# Shaping an antibody Fv against FK506-binding protein 2

Target, the FKBP-type PPIase domain of Kluyveromyces lactis FK506-binding protein 2: GDVVSVHYTGKLRDSGEIFDSSYNRGVPIQFKLGYSQVISGWDQGILGMCIGEGRTLHIPSELGYGSRGAGSVIPPDADLIFETELVDIQ

Starting antibody Fv: VH: QVQLVQSGAEVKKPGASVKVSCKASGYTFTDYQIHWVRQAPGQGLEWMGRIFPISGNTKYAPRLQDRVTMTRDTSTSTVYMELSSLRSEDTAVYYCARGDLEGLDYWGQGTTVTVSS VL: DVVMTQSPLSLPVTLGQPASISCKSSQSLEDSQGNSHLNWFQQRPGQSPRRLIYWASNRDSGVPDRFSGSGSGTDFTLKISRVEAEDVGVYYCMQDDWSPSTFGQGTRLEIK

Predicted structure:
Amino acid sequence: GDVVSVHYTGKLRDSGEIFDSSYNRGVPIQFKLGYSQVISGWDQGILGMCIGEGRTLHIPSELGYGSRGAGSVIPPDADLIFETELVDIQ
Amino acid sequence: QVQLVQSGAEVKKPGASVKVSCKASGYTFTDYQIHWVRQAPGQGLEWMGRIFPISGNTKYAPRLQDRVTMTRDTSTSTVYMELSSLRSEDTAVYYCARGDLEGLDYWGQGTTVTVSS
Amino acid sequence: DVVMTQSPLSLPVTLGQPASISCKSSQSLEDSQGNSHLNWFQQRPGQSPRRLIYWASNRDSGVPDRFSGSGSGTDFTLKISRVEAEDVGVYYCMQDDWSPSTFGQGTRLEIK
């Protein structure tokens, strides 16, 4: 239920291709944890992190963008790897 | 300082091919995709495809997939788009643009390709 | 392919007045998380497109806060609260929820 600020780099597991990164923008993303504001693999994988903690999340496609994927960037059934860092909890 | 600099204007005859380059600077080349978008005179924008520079993996618009090829050279931070079997309707300004899951944030200056007999 | 329909196609506006541009998609723009991968671009005369808004409502860095995006599903709106002379150009919406990515026809904003 907390609002968290997270820095991340997201990669397609099979190829190592980066599809998104907050570090390149210089600003972490903020969201309310557990409220489906992010992919479910994040809601599950970030739970219990401490401020300053880094975590590598290995997210099967079912907990990511599923068989639908996302446009030109995330193919169907893509497994994802996120390098995350919890920056703040509000 | 993110910059995408494209090669110069081209004039081609129907049936020929054109290869446009897009040189990236000011960021880590392999961290982002490069997309290609074209704009025919007086018309809107049409997405052509994208390439992941780290792997070379491509995805093309189905309308163009038989005629378009995208490649890259990581040593020069350059992406190439080649369109074959040119027709008059391929006359357009061709843009490269940097992309990720959030869309297309930086665009090249455009390359005018004119196809005429 | 997802068809993106913009209205109006021509938008003459008095300086200092608000402007509103509609973008409608032929199918819902929601990923598995309910996010719409809908961008808005500005193309000033003689220039390349510039991104204004990503994910329907997030203003890009360096974009003035008189620009705002809203909407979900099939109906999206770009608003300019007070039009300035530098806002002249063509505005495009683009979706990347469904491949291939597609653009609206463009809306030409002019000062009258």

The site consists mostly of target loops, with adjoining strand and helix residues. The heavy chain meets the stretch from E17 to R25, the light chain meets V38, I39 and the G64–G71 segment, and the two converge around target S72. Numbering runs sequentially along each chain, without an antibody numbering scheme. All structures and outcomes here are computed, not measured.

## Step 1: heavy-chain D100→E + heavy-chain E102→Q + light-chain E30→L

What follows from lengthening one acidic side chain and replacing two others?

Result: Predicted affinity decreases sharply, and no reliable pose emerges. Originally, heavy-chain D100 and E102 lie near target D20, a like charge, while the light-chain E30 backbone hydrogen-bonds to target R68. Glutamine cannot keep E102's salt bridge with target R25, but no single substitution can be blamed.

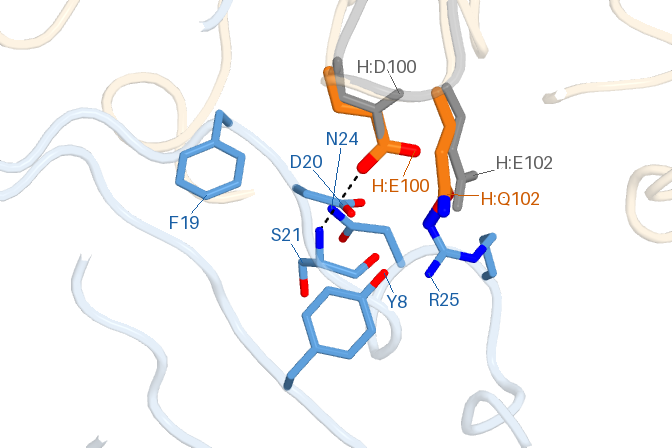
Heavy-chain D100→E + E102→Q near target D20 and R25, with old side chains gray, new ones orange and target residues blue. Dashes in these pictures mark polar contacts in a single prediction; some don't hold up in repeat predictions, and the text doesn't count them.

## Step 2: heavy-chain E102→Y

How does tyrosine fare beside target D20 and R25?

Result: The modelled interaction gets weaker. Y102 hydrogen-bonds to and rests against D20, but the R25 salt bridge disappears. Among other shifts, heavy-chain W47 and R50 lose target S72. These losses may outweigh the new contacts.

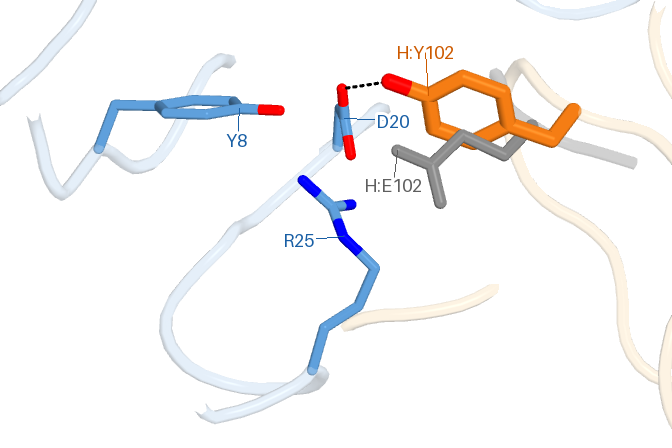
Heavy-chain E102→Y beside target Y8, D20 and R25.

## Step 3: heavy-chain I54→L + S55→T + E102→F

What happens when phenylalanine accompanies two conservative CDR-H2 changes?

Result: The set is predicted to weaken binding greatly. It alters I54 and S55, which contact target E17, and removes the charge that pairs with target R25. With no dependable pose, the new contacts are unknown.

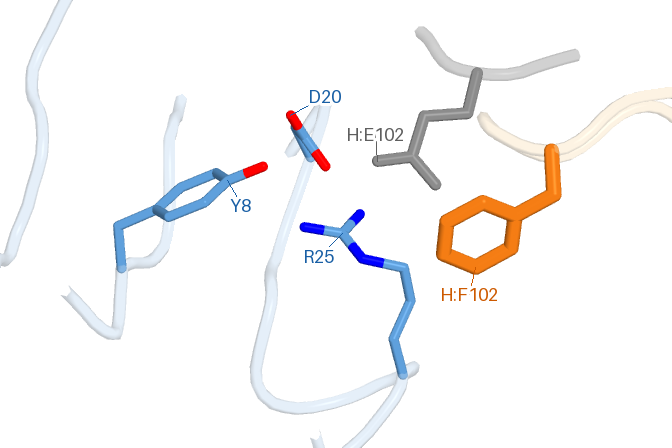
Heavy-chain E102→F beside target Y8, D20 and R25.

## Step 4: heavy-chain L101→Y + heavy-chain E102→H + light-chain D97→Q

How does the site respond to two rings and an amide?

Result: Predicted affinity falls steeply, leaving the pose uncertain. Heavy-chain L101 normally nestles against target F19, D20, V73 and I74, while heavy-chain E102 and light-chain D97 pair with target R25 and R68, respectively. Crowding and lost salt bridges are both plausible causes.

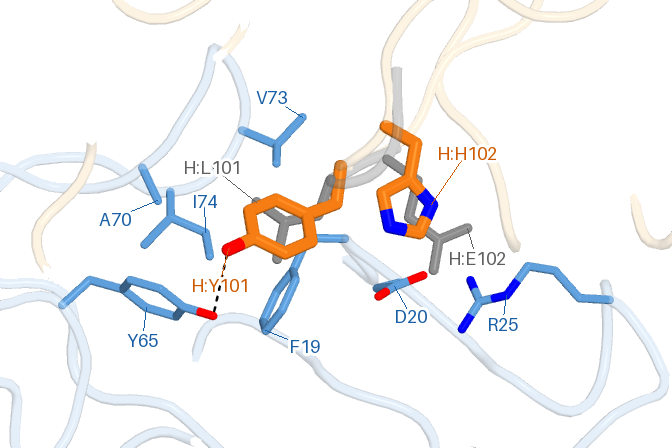
Heavy-chain L101→Y + E102→H among target F19, D20, R25 and V73.

## Step 5: light-chain D96→L

What does a nonpolar side chain do beside target G71 and S72?

Result: It is predicted to weaken binding. D96 packs against and hydrogen-bonds to both residues, whereas leucine makes only a backbone hydrogen bond with S72. Light-chain D97 also loses its backbone bond to target R68. In this setting, the polar contacts appear useful.

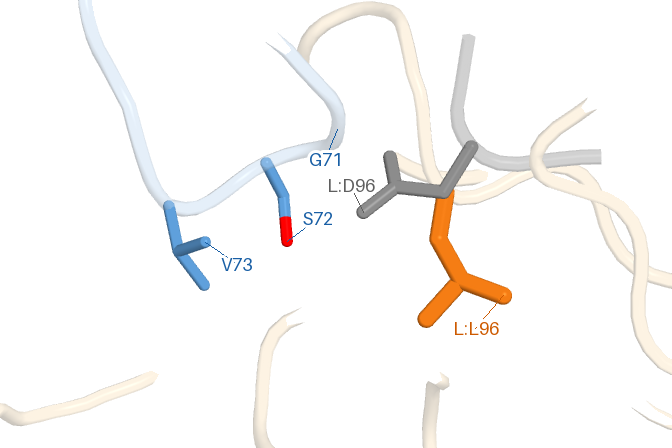
Light-chain D96→L beside target G71, S72 and V73.

## Step 6: heavy-chain I54→K

What comes of placing a positive charge near target E17?

Result: Predicted affinity decreases. Isoleucine's packing on E17 gives way to a backbone hydrogen bond, with no salt bridge. Heavy-chain S55 also trades packing for a backbone bond, and N57 loses E17 altogether, suggesting a disturbed fit around the glutamate.

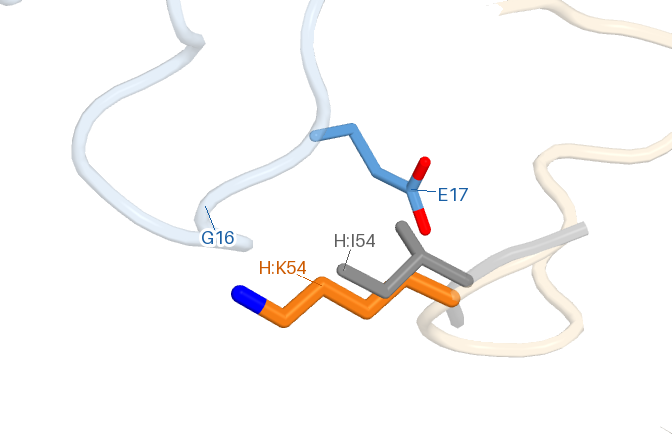
Heavy-chain I54→K beside target G16 and E17.

## Step 7: heavy-chain S55→E + heavy-chain E102→R + light-chain D96→N

How does redistributing charge affect the interface?

Result: The modelled interaction gets much weaker, with no trustworthy pose. Heavy-chain S55 originally hydrogen-bonds to target E17, which glutamate might repel. Arginine at 102 might likewise repel target R25, and asparagine could alter the light-chain bonds to target S72.

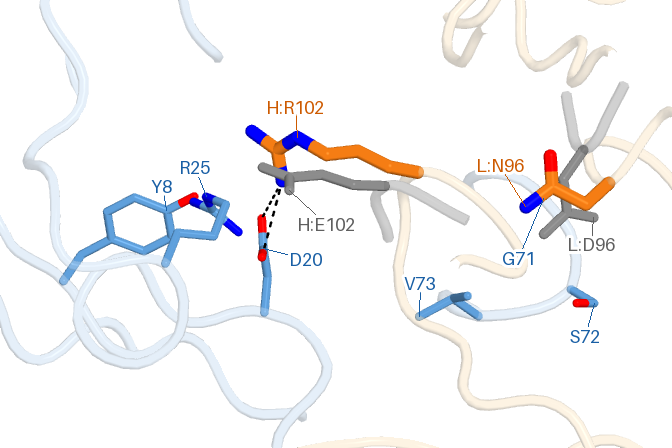
Light-chain D96→N + heavy-chain E102→R with target D20, R25, G71 and S72.

## Step 8: heavy-chain Y32→F + heavy-chain E102→Y + light-chain S32→N

What does tyrosine at 102 do alongside changes in both CDR1 loops?

Result: Predicted affinity increases, and this variant replaces the start as the working design. Y102 exchanges glutamate's salt bridge and like-charge contact for hydrogen bonds and packing with both target D20 and R25. Heavy-chain F32 stays against target N24. Light-chain N32 keeps the bond to the target G64 backbone and adds packing on Y65. Since E102→Y alone is unfavorable, the gain seems to need one or both companions.

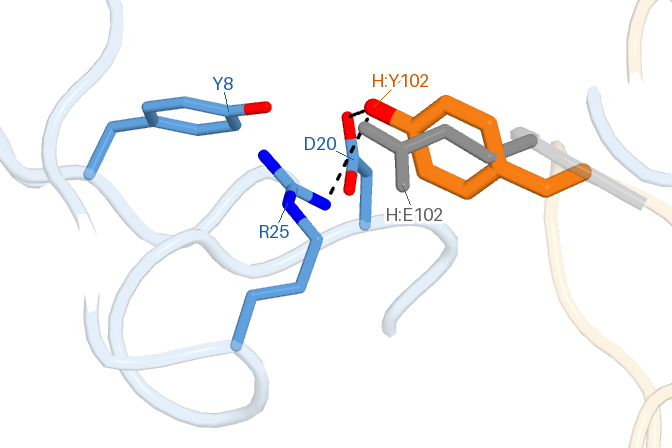
Heavy-chain E102→Y with target Y8, D20 and R25.

## Step 9: light-chain D96→L

How does this leucine fare in the new working design?

Result: It is predicted to weaken binding severely, and the complex has no reliable pose. Here D96 hydrogen-bonds to target S72 through backbone and side chain. Leucine cannot supply the latter bond, which may matter in this arrangement.

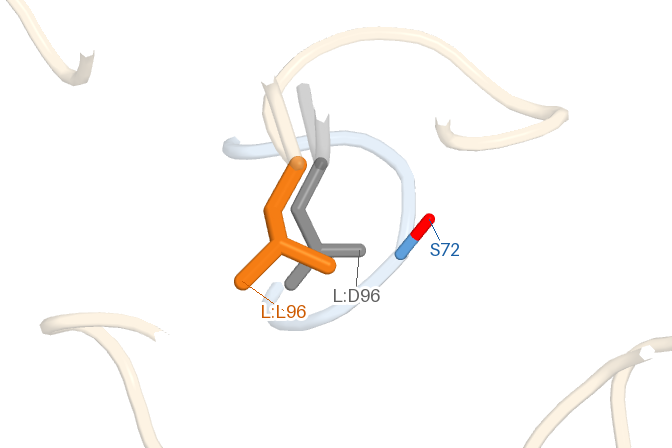
Light-chain D96→L beside target S72.

## Step 10: heavy-chain F52→Y + heavy-chain D100→I + light-chain D96→S

What follows from replacing two aspartates and adding a ring hydroxyl?

Result: Predicted affinity drops sharply. In the working design, heavy-chain F52 leans on target E17, D100 grazes target F19 and V73, and light-chain D96 bonds to target S72. The variant cannot be placed confidently, so the cause remains open.

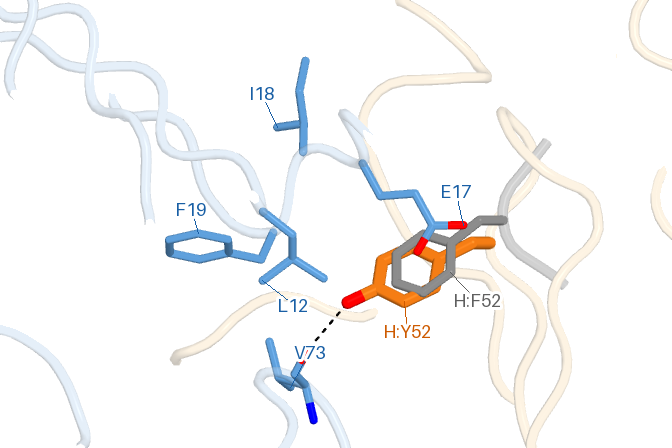
Heavy-chain F52→Y near target L12, E17 and V73.

## Step 11: heavy-chain F52→R + heavy-chain L101→V + light-chain D96→T

What do an arginine and two beta-branched residues bring?

Result: The modelled interaction gets far weaker, without a settled pose. Valine may fall short of the target F19, A70, V73 and I74 surface that leucine reaches, though the residues contacting target E17 and S72 change too.

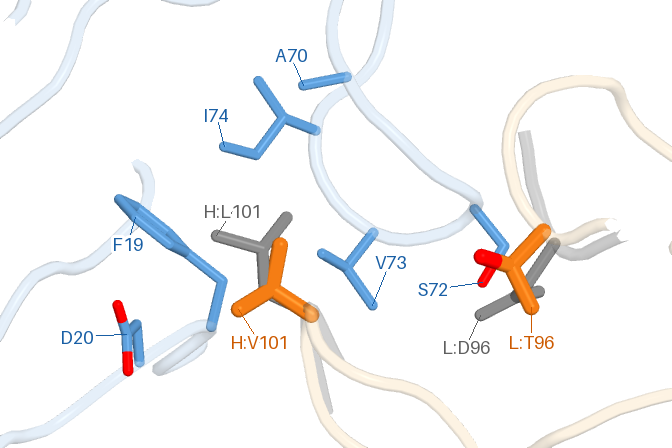
Heavy-chain L101→V + light-chain D96→T laid onto the earlier pose, near target F19, S72 and V73.

## Step 12: heavy-chain D100→T

How does threonine fare at a position with little target contact?

Result: Predicted affinity decreases. Aspartate brushes target F19 and V73, and threonine brushes only F19. So small a difference does not explain the outcome.

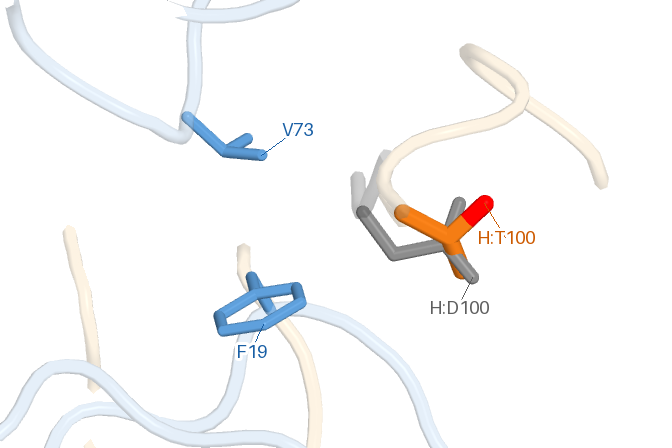
Heavy-chain D100→T near target F19 and V73.

## Step 13: heavy-chain D31→G + heavy-chain L101→W + light-chain D96→P

What happens when bulk and backbone flexibility change together?

Result: The combination is predicted to weaken binding greatly, and its pose is unresolved. Glycine lacks the side chain that bonds to target N24, proline cannot reproduce aspartate's bonding to target S72, and tryptophan may crowd leucine's site. Any could contribute.

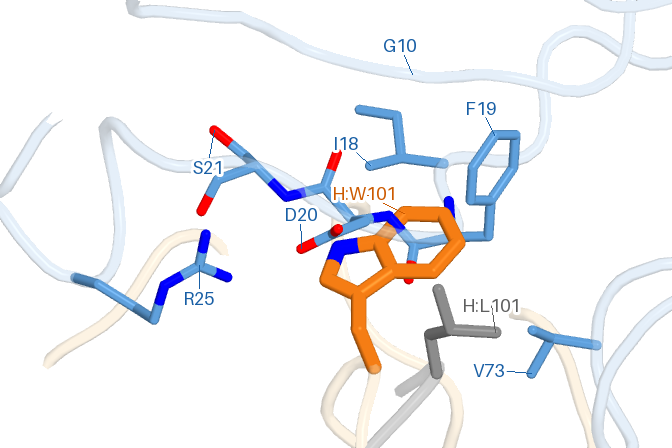
Heavy-chain L101→W laid onto the earlier pose, near target F19, D20 and V73.

## Step 14: heavy-chain L101→D + heavy-chain Y102→Q + light-chain W98→L

How does a more polar, less aromatic surface fare?

Result: Predicted affinity decreases steeply, with no dependable pose. Aspartate would put charge against a largely nonpolar patch beside target D20, probably a poor match. The rings contacting target D20, R25 and R68 also disappear.

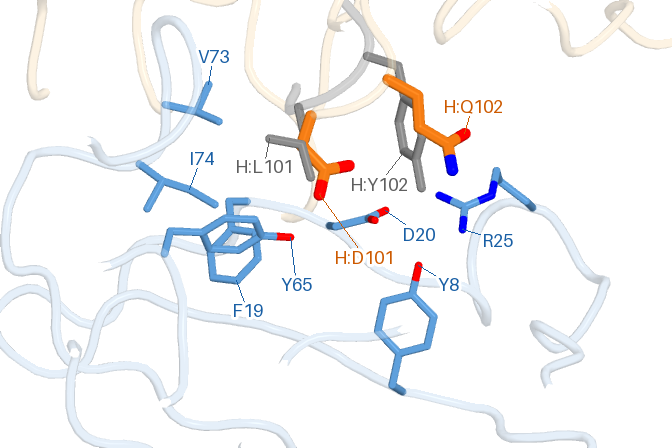
Heavy-chain L101→D + Y102→Q among target F19, D20, R25 and V73.

## Step 15: light-chain P100→S

What does replacing a CDR-L3 proline that lacks steady target contact do?

Result: The modelled interaction gets much stronger, and S100 joins the working design. Serine makes no lasting target contact either. However, heavy-chain Q33 gains packing and hydrogen bonds with target S72, while heavy-chain L101 loses target F19 and I74. Removing proline may let the loops settle differently around S72.

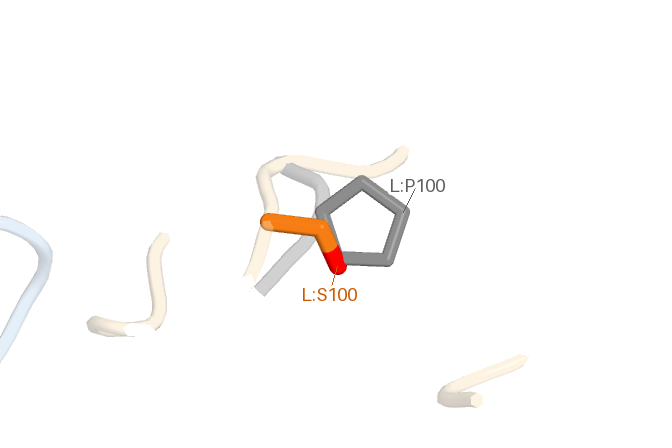
Light-chain P100→S, with no target residue close enough to draw.

## Step 16: heavy-chain R50→S + light-chain D31→P + light-chain N32→D

What comes of reworking CDR-L1 while shortening a heavy-chain arginine?

Result: Predicted affinity falls sharply. Heavy-chain position 50 loses its bond to the target S72 backbone. Light-chain P31 loses target Y65 and A70, D32 shifts from target G64 and Y65 to S67 and R68, and light-chain Q33 also leaves Y65. New contacts elsewhere apparently do not compensate.

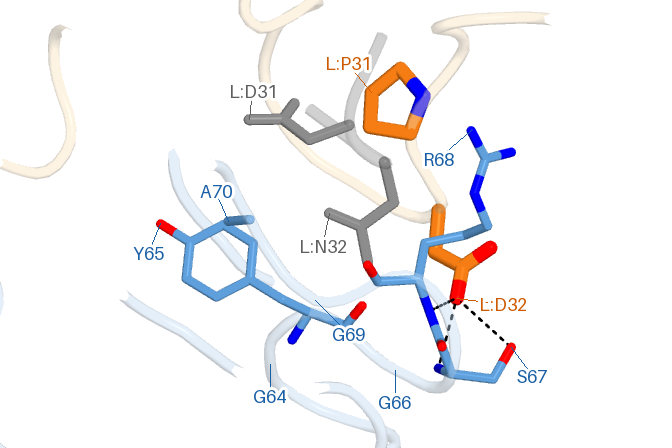
Light-chain N32→D + D31→P near target G64, Y65, S67 and R68.

## Step 17: heavy-chain P53→A + heavy-chain D100→T + light-chain D96→L

How do two previously tried substitutions behave with a CDR-H2 proline replaced?

Result: The set is predicted to strengthen binding, and all three enter the working design. A53, like proline, has no steady target contact, and T100 still grazes target S72 and V73. L96 keeps packing on S72 but loses G71, and heavy-chain R50 and light-chain W98 lose S72 contacts. None of this explains the gain. D96 no longer hydrogen-bonds to S72 before this step, which may make leucine easier to accept.

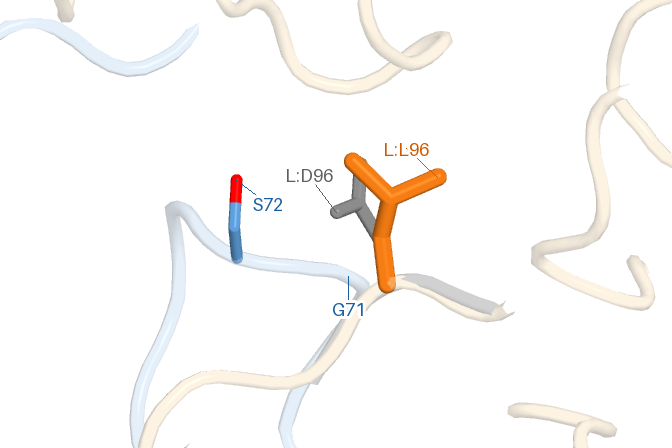
Light-chain D96→L beside target G71 and S72.

## Step 18: light-chain W98→Q

What happens when an amide replaces the indole ring?

Result: The modelled interaction gets much weaker, and no reliable pose remains. W98 now lies against target L12, V73, I74 and P75, with a backbone hydrogen bond to G71. Glutamine probably cannot cover this nonpolar patch as well, and tryptophan stays.

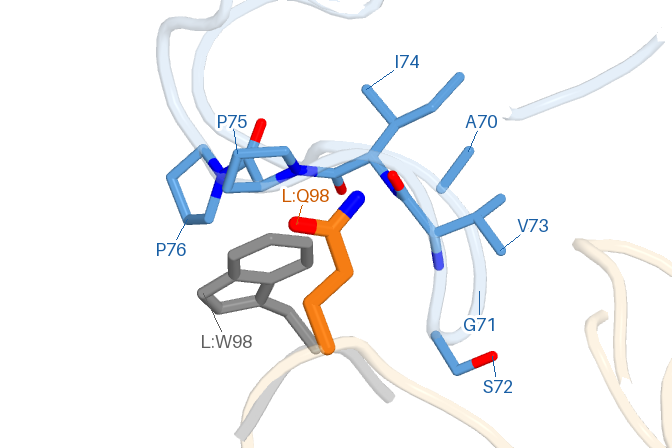
Light-chain W98→Q laid onto the earlier pose, near target G71, V73, I74 and P75.

## The resulting design

The best design comes from step 17, with predicted affinity far above the start. It carries heavy-chain Y32→F + P53→A + D100→T + E102→Y and light-chain S32→N + D96→L + P100→S.

Its sequence: VH: QVQLVQSGAEVKKPGASVKVSCKASGYTFTDFQIHWVRQAPGQGLEWMGRIFAISGNTKYAPRLQDRVTMTRDTSTSTVYMELSSLRSEDTAVYYCARGTLYGLDYWGQGTTVTVSS VL: DVVMTQSPLSLPVTLGQPASISCKSSQSLEDNQGNSHLNWFQQRPGQSPRRLIYWASNRDSGVPDRFSGSGSGTDFTLKISRVEAEDVGVYYCMQLDWSSSTFGQGTRLEIK

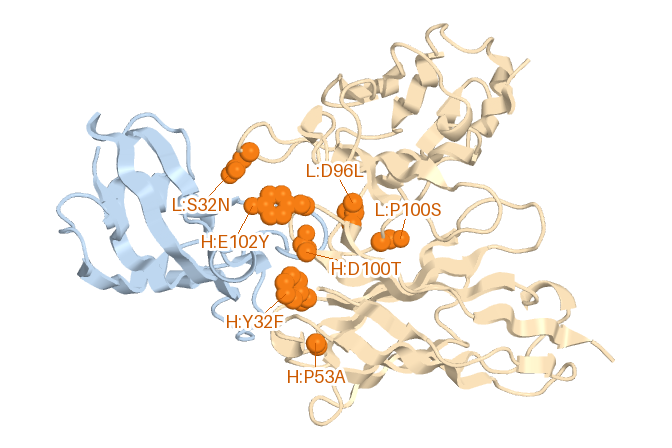
The whole final complex, with the target pale blue, the binder pale orange and side chains that differ from the start as orange spheres.

## What this target wants from a binder

The predictions favor nonpolar cover around target V73, bordered by hydrogen bonds. Light-chain W98 supplies a broad aromatic face, and heavy-chain L101 a medium aliphatic side chain, although L101 is only ever replaced alongside other residues.

On the heavy-chain side, polar Q33 bonds to target S72, while nonpolar F52 and I54 and polar S55 and N57 surround target E17. Tyrosine at 102 bridges target D20 and R25, but is favored only in combination. On the light-chain side, D31, N32 and Q33 gather around target Y65, with the two amides bonding to target backbone. Serine is strongly favored over proline at light-chain 100, apparently through an indirect effect.

The predictions disfavor glutamine at light-chain 98, lysine at heavy-chain 54, and combinations that replace heavy-chain L101 or pull CDR-L1 away from target Y65. Light-chain L96 and heavy-chain T100 depend on context: each lowers predicted affinity alone in earlier designs, yet both belong to the best one.